A nanobody against a bacterial patatin family protein

The target was a bacterial patatin family protein: MNKVGLVLEGGGMRGLYTGGVLDFFLDKGLLFQDIIGVSAGACNAVSYISRQRGRNFKVNTDYVGDKRYLSFEGMIKRGSIFGMDFLFEEIPDKLVPFDYETYYNSNMHLTIVVTNCETGEPEYLDGGHKSLVNRYLRASSSIPMFAPIVEIEGKKYLDGGTADSIPIQFSKERGNTKQIVVVTRNEGY

The starting binder was a nanobody (VHH): QVQLQESGGGLVQAGGSLRLSCTYSGQDLSNVAIGWFRQAPGKERETVATISGYNGRTQYADAVKGRFTISRDNAKDTVYLEMNSLKPEDTAVYYCASGYGTWRPKSFTNWGQGTQVTVSS

Co-folded model of the target and the binder:
């Protein structure tokens, strides 16, 4: 049988597109078991894996205009235009609750792509780590000049899109014979 | 400090079987990814099999799929690699490693010293 890798490009504010595609997959019962996500793609993947249809839309839209989410004031106070604590702690734990139990009990596996700051090479983090998944998502989404570098176990990471924005080769290396790639495009689509 | 120790390597005839063990200490690794890797002389270290930390999902290199099985026994702090239908091409030093990453050797942080597996034709 063919093994299919689902590859999710990042895209910053274009994450609404990927969230919509993943909600469509849920509506059709298309549950891919091997998922590789970068930046916003990885963030969208966790709601798909937890089967929380519509969660990506709420996360990406309900707090637009909230200065905890995105603000120039935040750049001055936090060193980051994006409110990374708000995005990766307050939202999933309180405001738009994330179903951690369904996520971790799923047959579906997420690989979260980051860039190693010292080597410039991509690294592939295990999204199955119960206590660190949100920190991995944060690292994968830490866009240079807009969010701070994230340190995990002595290694410094930033957004995975710098090193491997569409990780097709990684998907092939895991034995996936076919790839479904969700890309984010600026061509008016 | 996390320490990993491989055992079970040796010389075996083609078609034979071996079971490698990786015993770990110094930290609870039940939620951390563990993998088996191998390196033949003059070649880069390559992934053989990985097991995800939390959900236990396994992945295998194409070259070993159907012949090798990775498993984890958290009560014994041990990860196994059952190797069946061994081929001369499987000859290598086998390493176990743990870390927060998956699949690629560079994504793993703690490494054992390795155990030699030699498959004679």
């Amino acid at each position: 049988m063919n093994k299919v890798g689902l590859v999710l490009e990042g895209g910053g504010m274009r994450g609404l597109y990927t969230g919509g595609v993943l909600d469509f997959f849920l509506d059709k019962g298309l549950l891919f078991q091997d998922i590789i996500g970068v930046s916003a793609g990885a963030c969208n993947a966790v709601s798909y894996i937890s089967r929380q249809r519509g969660r990506n839309f709420k996360v990406n839209t309900d707090y637009v205009g909230d200065k905890r989410y995105l603000s120039f004031e935040g750049m001055i106070k936090r060193g980051s235009i994006f409110g990374m604590d708000f995005l990766f702690e307050e939202i999933p734990d309180k405001l738009v609750p994330f179903d951690y139990e369904t996520y971790y009990n799923s047959n579906m596996h997420l690989t979260i792509v980051v860039t190693n700051c010292e080597t410039g090479e991509p690294e592939y983090l295990d999204g199955g780590h119960k206590s660190l998944v949100n920190r991995y998502l944060r690292a994968s989404s830490s866009i240079p000049m807009f969010a701070p570098i994230v340190e995990i176990e002595g290694k410094k990471y930033l957004d995975g899109g710098t090193a491997d924005s569409i990780p097709i080769q990684f998907s092939k290396e895991r034995g996936n014979t076919k790839q479904i790639v969700v890309v984010t495009r600026n061509e008016g689509y | 400090q996390v320490q990993l120790q491989e055992s079970g390597g040796g010389l075996v005839q083609a078609g034979g079987s071996l079971r490698l063990s990786c015993t770990y200490s110094g930290q609870d690794l039940s939620n951390v990814a563990i993998g088996w890797f191998r390196q033949a002389p003059g070649k880069e270290r390559e992934t053989v099999a990985t097991i995800s930390g939390y959900n236990g999902r396994t992945q295998y290199a194409d070259a070993v799929k159907g012949r090798f099985t990775i498993s984890r026994d958290n009560a014994k702090d041990t990860v196994y690699l059952e190797m069946n239908s061994l081929k001369p091409e499987d000859t290598a030093v086998y390493y176990c490693a743990s870390g927060y990453g998956t699949w690629r050797p560079k994504s793993f942080t703690n490494w054992g010293q390795g155990t030699q597996v030699t498959v004679s034709s």

The site centred on a target strand bearing Y124 and D126, followed by a loop from G128 to L132. Binder residues T102 and Y100, in CDR3, paired with the backbone of that strand, while W103 and R104 reached the target helix carrying F170, E173 and R174. CDR2 met the target at D126 and at a patch around Q33 and H109. Numbering is sequential along each chain and follows no antibody scheme.

All structures and binding outcomes here were in silico predictions, judged by a model's score for the interface. Each round mutated the incumbent, the best binder so far.

Round 1 made V32Q+S52A+G101I, which scored far below the starting design. Binder S52 had donated a hydrogen bond to target D126, and G101 had lain lightly against the target strand. The variant could not be placed reliably, so its contacts were unknown. A branched side chain between the two strand-pairing residues may have obstructed them, although no mutation was isolated.

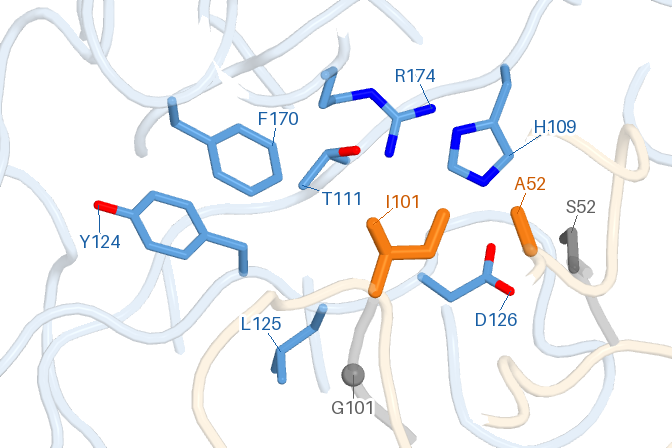
Binder G101I and S52A, with old side chains in gray and new ones in orange, near target Y124, L125 and D126 in blue. Each close-up shows one of several predicted models, with close polar atoms joined by dashes; the text follows the consensus of the predictions, so the two can differ.

In round 2, V32F+R57E+G101I+T109I ranked far worse. Again no dependable complex emerged. Binder R57 had rested against target Q33 and H109 and bonded to the N107 backbone, whereas binder V32 and T109 had been peripheral. The recurrence of G101I made it a suspect, but reversing the charge of R57 could also have contributed.

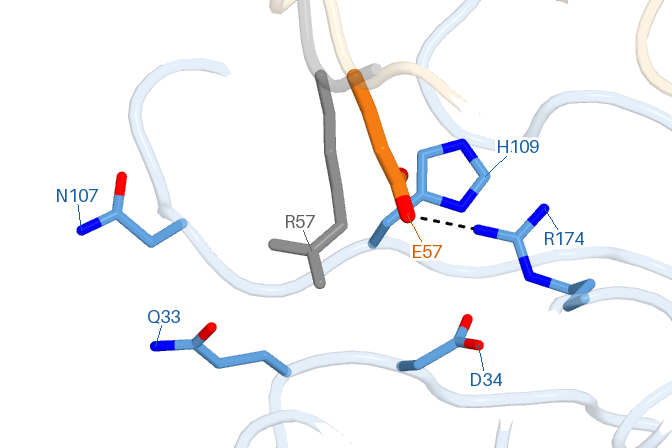
Binder R57E near target Q33, D34, N107 and H109.

Round 3 tested N55Y alone, and predicted affinity was lower. Binder N55 had only grazed target Y104, S106, M108 and H109, yet the tyrosine variant had no convincing binding mode. The ring may have been hard to accommodate, though the contacts did not establish this.

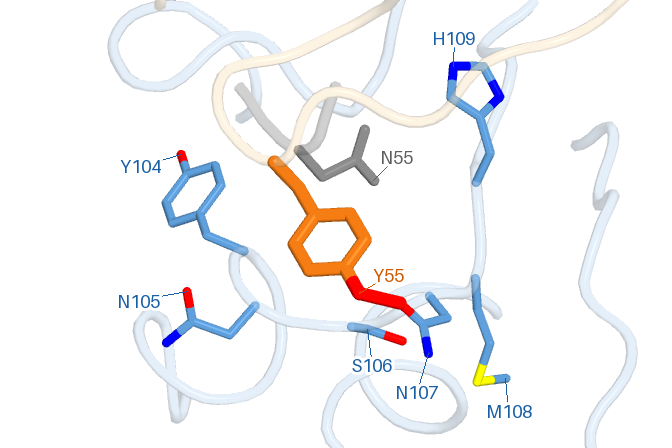
Binder N55Y beside the target segment from Y104 to H109.

Y100L, in round 4, was superior by the score and became the incumbent. The tyrosine had lain against target H129, L132, Y136 and E153. Leucine kept the backbone hydrogen bond with target D126 and settled against I152 and E153, while binder R57 lost contact with target Q33. A smaller aliphatic group apparently suited this partly hydrophobic surface better than the phenol ring.

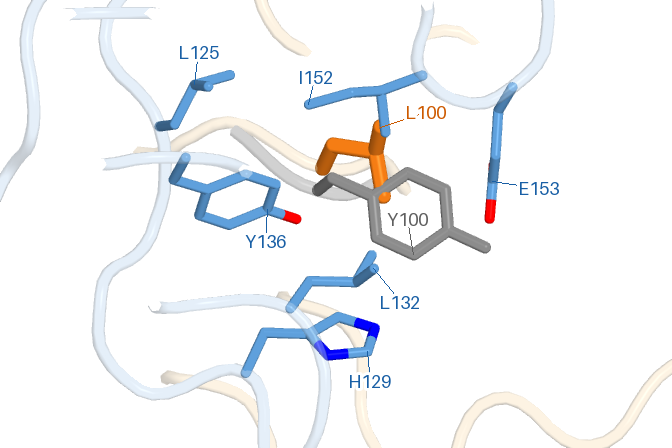
Binder Y100L among target L132, Y136, I152 and E153.

Round 5 introduced A33P, which ranked worse than the new incumbent. Proline touched target D126 just as alanine had. Elsewhere, binder R57 traded packing against target N107 for Q33, and binder S107 gained a hydrogen bond to the target Y124 backbone. These shifts offered no clear explanation.

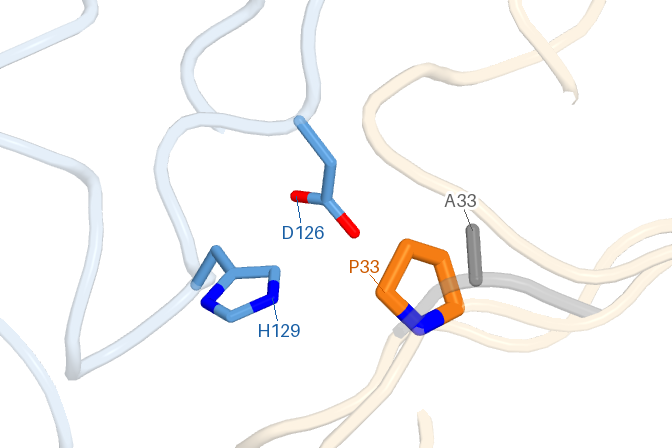
Binder A33P beside target D126 and H129.

With S52H+Y54D+R57K in round 6, predicted affinity was much lower. Binder H52 still bonded to target D126, and K57 found the backbone of target S106 and M108. However, binder D54 lacked the tyrosine's contact with target Y104 and its backbone bond with G128, and binder G53 lost its bond to target D126. This suggested a displaced CDR2, for which a new bond from binder N31 to target H129 did not compensate.

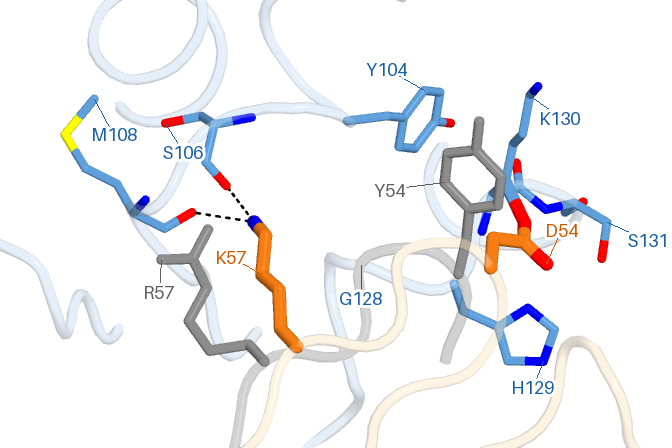
Binder R57K and Y54D near target Y104, S106, M108 and K130.

Round 7 combined G53A+Y54G+R57F, which scored above the incumbent and replaced it. Binder A53 kept the backbone bond to target D126 and added contacts with G128 and H129, while F57 laid its ring against target Q33, D34 and H109. Binder G54 made little contact, and S52 lost its bond to target D126. In exchange, binder N31 gained hydrogen bonds to target H129 and K130, and binder N55 gained one to target M108. The loops seemed to have found a better fit, though the credit belonged to the three mutations jointly.

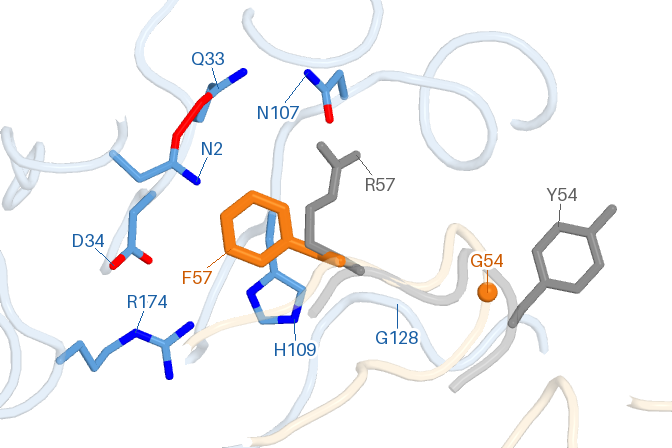
Binder R57F and Y54G near target Q33, D34, H109 and G128.

N55Y+L100F+R104W, in round 8, was inferior by the score. Binder Y55 exchanged the asparagine's hydrogen bonds to target S106 and M108 for a backbone bond with target Y104. Binder F100 preserved the strand pairing, and W104 still lay against target Y124 and F170 but could not form the arginine's salt bridge with E173. Aromatic bulk probably failed to repay the lost polar contacts.

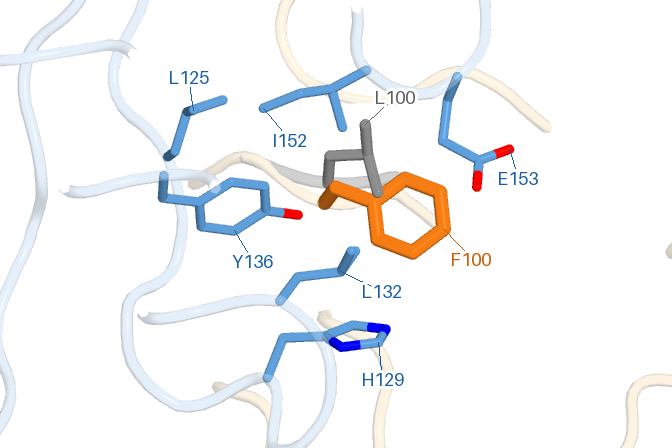
Binder L100F among target H129, L132, Y136 and E153.

Round 9 made T109D, and the score was essentially unchanged. The threonine had scarcely reached target K155, whereas aspartate formed a salt bridge with it. Ion pairs at the edge of an interface often gain little over their interactions with water, which may have applied here. The mutation was not retained.

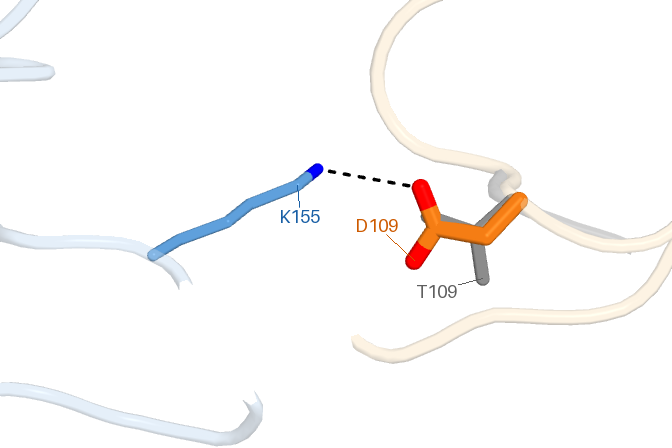
Binder T109D beside target K155.

In round 10, N31R+S52H+F57Y+Q59E scored far below the incumbent. Binder R31 added a hydrogen bond to target S131, H52 bonded to target H109 and D126, and Y57 stayed against target Q33 and H109. Binder E59 formed salt bridges with target K3 and R174, although close to the acidic D34. Meanwhile, binder T102 lost its bond to target R174. The new contacts concealed the cause, but S52H had now appeared in two large losses.

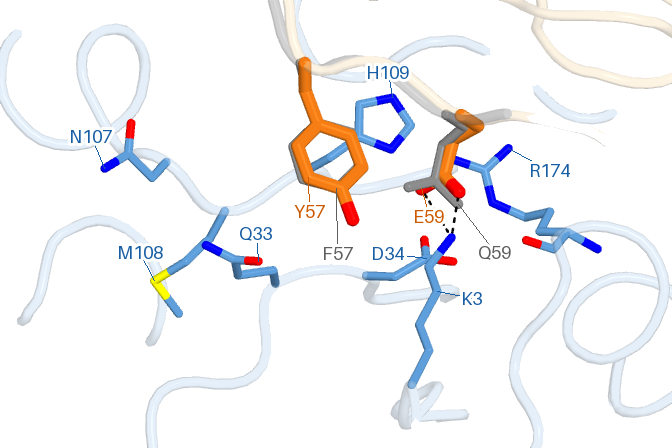
Binder F57Y and Q59E near target K3, Q33, D34, H109 and R174.

Round 11 returned to A33P, which this time ranked level with the incumbent and was not adopted. Contact with target D126 was again preserved. Since the same mutation had been unfavorable before CDR2 changed in round 7, its effect appeared to depend on the neighboring loop.

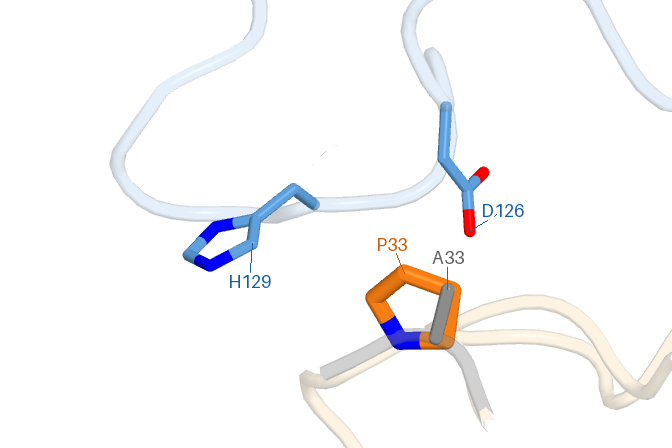
Binder A33P with target D126 and H129.

A33R+S52N+F57T+K106R, in round 12, was far inferior by the score. The mutations replaced a small binder residue against target D126, altered S52, removed the ring lying on target H109 and changed the partner of target E121. No trustworthy arrangement was predicted, leaving crowding near target D126 and lost aromatic packing as conjectures.

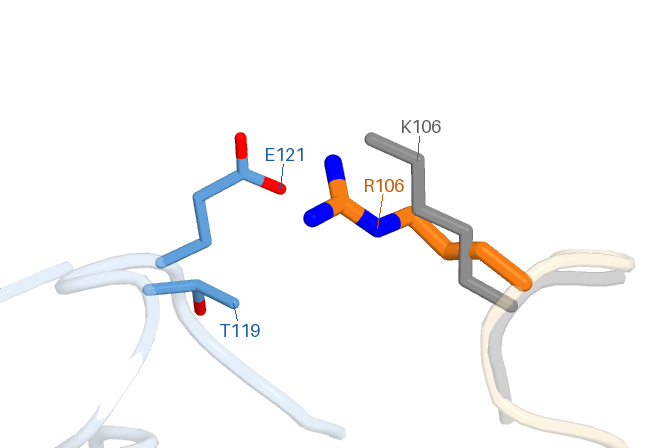
Binder K106R near target T119 and E121, with the variant superimposed on the incumbent's pose.

Round 13 made Q59N+L100A+G101M+K106I, and predicted affinity was far lower. In the incumbent, Q59 had bonded to target D34 and R174, L100 had touched target Y136 and E153, and K106 had paired with target E121. The variant's placement was too uncertain to show what survived. It was, however, the third design with a large hydrophobic residue at binder position 101 to behave this way.

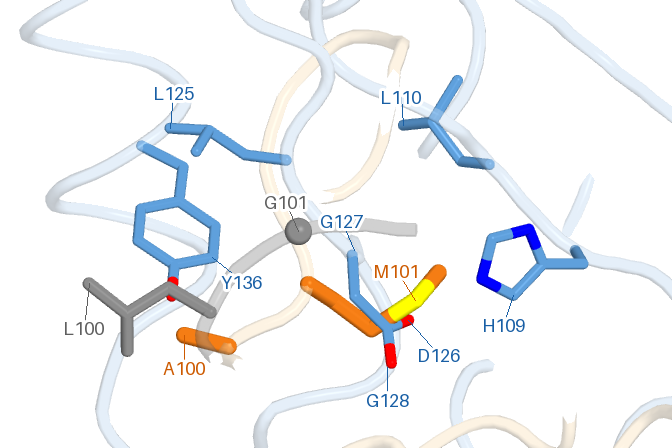
Binder L100A and G101M near target L125, D126 and Y136, with the variant superimposed on the incumbent's pose.

S107D, in round 14, scored about the same as the incumbent, which stayed in place. The serine had only brushed target Y124. Aspartate brought a negative charge near target E123, and binder R104 lost its salt bridge with target E173. At the same time, binder T102 gained contacts with target H109 and D126 and a hydrogen bond to the Y124 backbone. These effects may have cancelled.

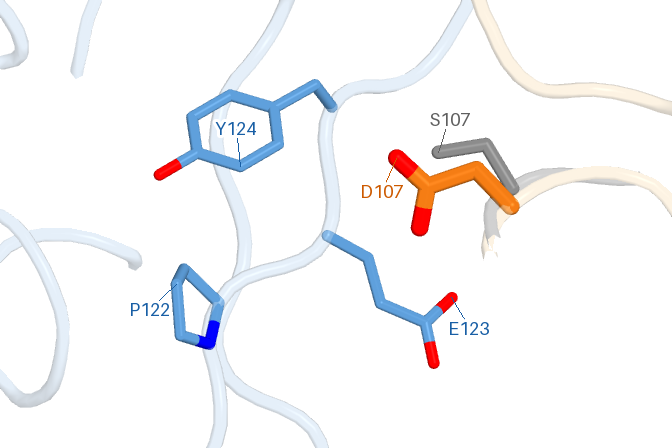
Binder S107D beside target P122, E123 and Y124.

Round 15 combined A33P+S52F+N55L+R104K, which ranked much worse. Binder P33 kept its contact with target D126, and K104 kept the salt bridge with target E173, though not the hydrogen bond to Y124. Binder F52 placed a ring against target H109 and D126, and L55 could not bond to the target backbone as asparagine had. Binder N31 and A53 both lost interactions with target H129, and F57 left target Q33. The pattern pointed tentatively to the CDR2 mutations.

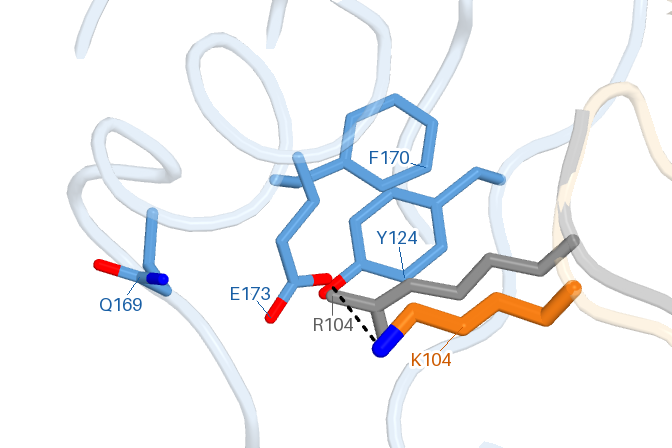
Binder R104K near target Y124, F170 and E173.

In round 16, N55D+F57Y+G101E+T102V scored below the incumbent. Binder E101 lay along the target strand and formed a salt bridge with K155, so a side chain could fit at this position. Yet it approached the like charge of target E123, as binder D55 did with target D126. Binder Y57 remained on target Q33 and H109, while V102 packed more widely but lost the threonine's bond to target R174. The salt bridge from binder K106 to target E121 also disappeared. Repulsion and lost polar contacts plausibly outweighed the added packing.

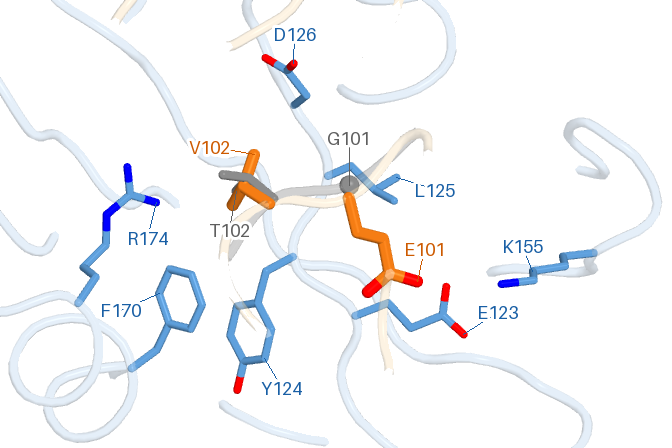
Binder T102V and G101E near target E123, Y124, K155 and R174.

Round 17 made N31D+A33P+Q59E+S107D; predicted affinity was higher, and the variant became the incumbent. Binder D31 kept the contacts with target H129 and K130 and added hydrogen bonds to the backbone and side chain of S131, both suitable donors for a carboxylate. Binder P33 now reached target H129, and E59 bridged target K3 and R174 despite the nearby D34. As in round 14, binder D107 sat near target E123, T102 engaged the strand more fully and R104 lost its salt bridge. Since A33P and S107D had each been neutral on this background, N31D, Q59E or the combination probably supplied the gain.

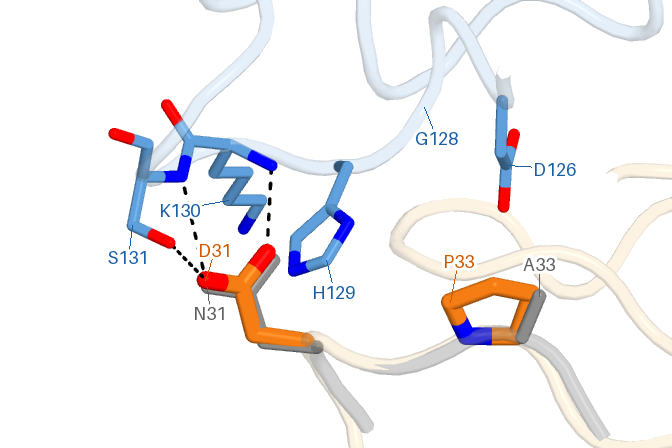
Binder N31D and A33P near target D126, H129, K130 and S131.

A53G+F57R+E59Q+L100Y, in round 18, restored four starting residues and ranked worse. Binder R57 and Y100 made hydrogen bonds to target Q33 and E153, respectively. However, binder Q59 lacked the salt bridges, G53 and P33 no longer rested on target H129, and T102 loosened its hold on target Y124 and L125. The added hydrogen bonds seemed worth less than the packing and charge pairing they replaced.

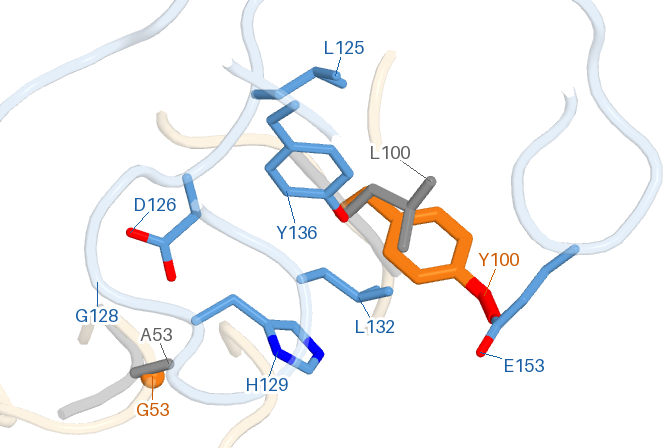
Binder L100Y and A53G near target D126, H129, Y136 and E153.

The best design was that of round 17, carrying N31D+A33P+G53A+Y54G+R57F+Q59E+Y100L+S107D. It ranked far better than the start, and its interface was predicted with confidence. Its sequence was: QVQLQESGGGLVQAGGSLRLSCTYSGQDLSDVPIGWFRQAPGKERETVATISAGNGFTEYADAVKGRFTISRDNAKDTVYLEMNSLKPEDTAVYYCASGLGTWRPKDFTNWGQGTQVTVSS

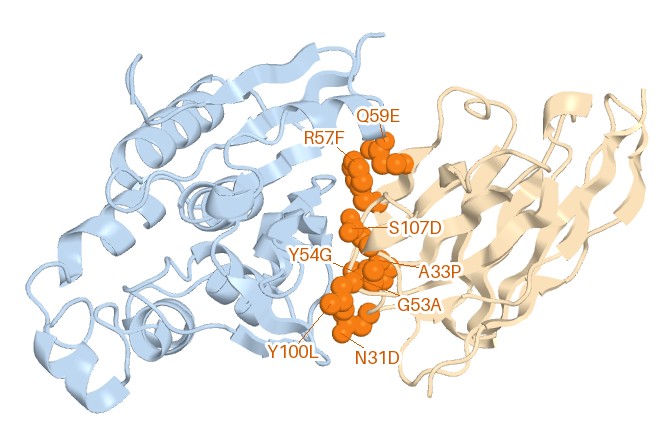
The final complex, with the target in pale blue, the binder in pale orange and side chains that differ from the start as orange spheres.

The predictions favored a binder whose CDR3 paired with the backbone of target Y124 and D126. Leucine was preferred to tyrosine at binder position 100, the only gain traced to a single mutation. Beside it, the best design kept G101, a threonine at 102 that bonded to target R174, and W103 and R104 against target F170. Around this core, the favored combinations gave the binder an aspartate at 31 for the target loop at S131, compact residues at 33 and 53 against target H129, glycine at 54, phenylalanine at 57 on target Q33 and H109, and glutamate at 59 between target K3 and R174.

The predictions disfavored every design that replaced binder S52, N55 or G101, although only N55Y was tested alone. Small polar residues at 52 and 55 and glycine at 101 were therefore the safest choices, and bulk at these positions was the main thing to avoid. An added salt bridge at the rim, from binder position 109, brought no evident gain in predicted affinity.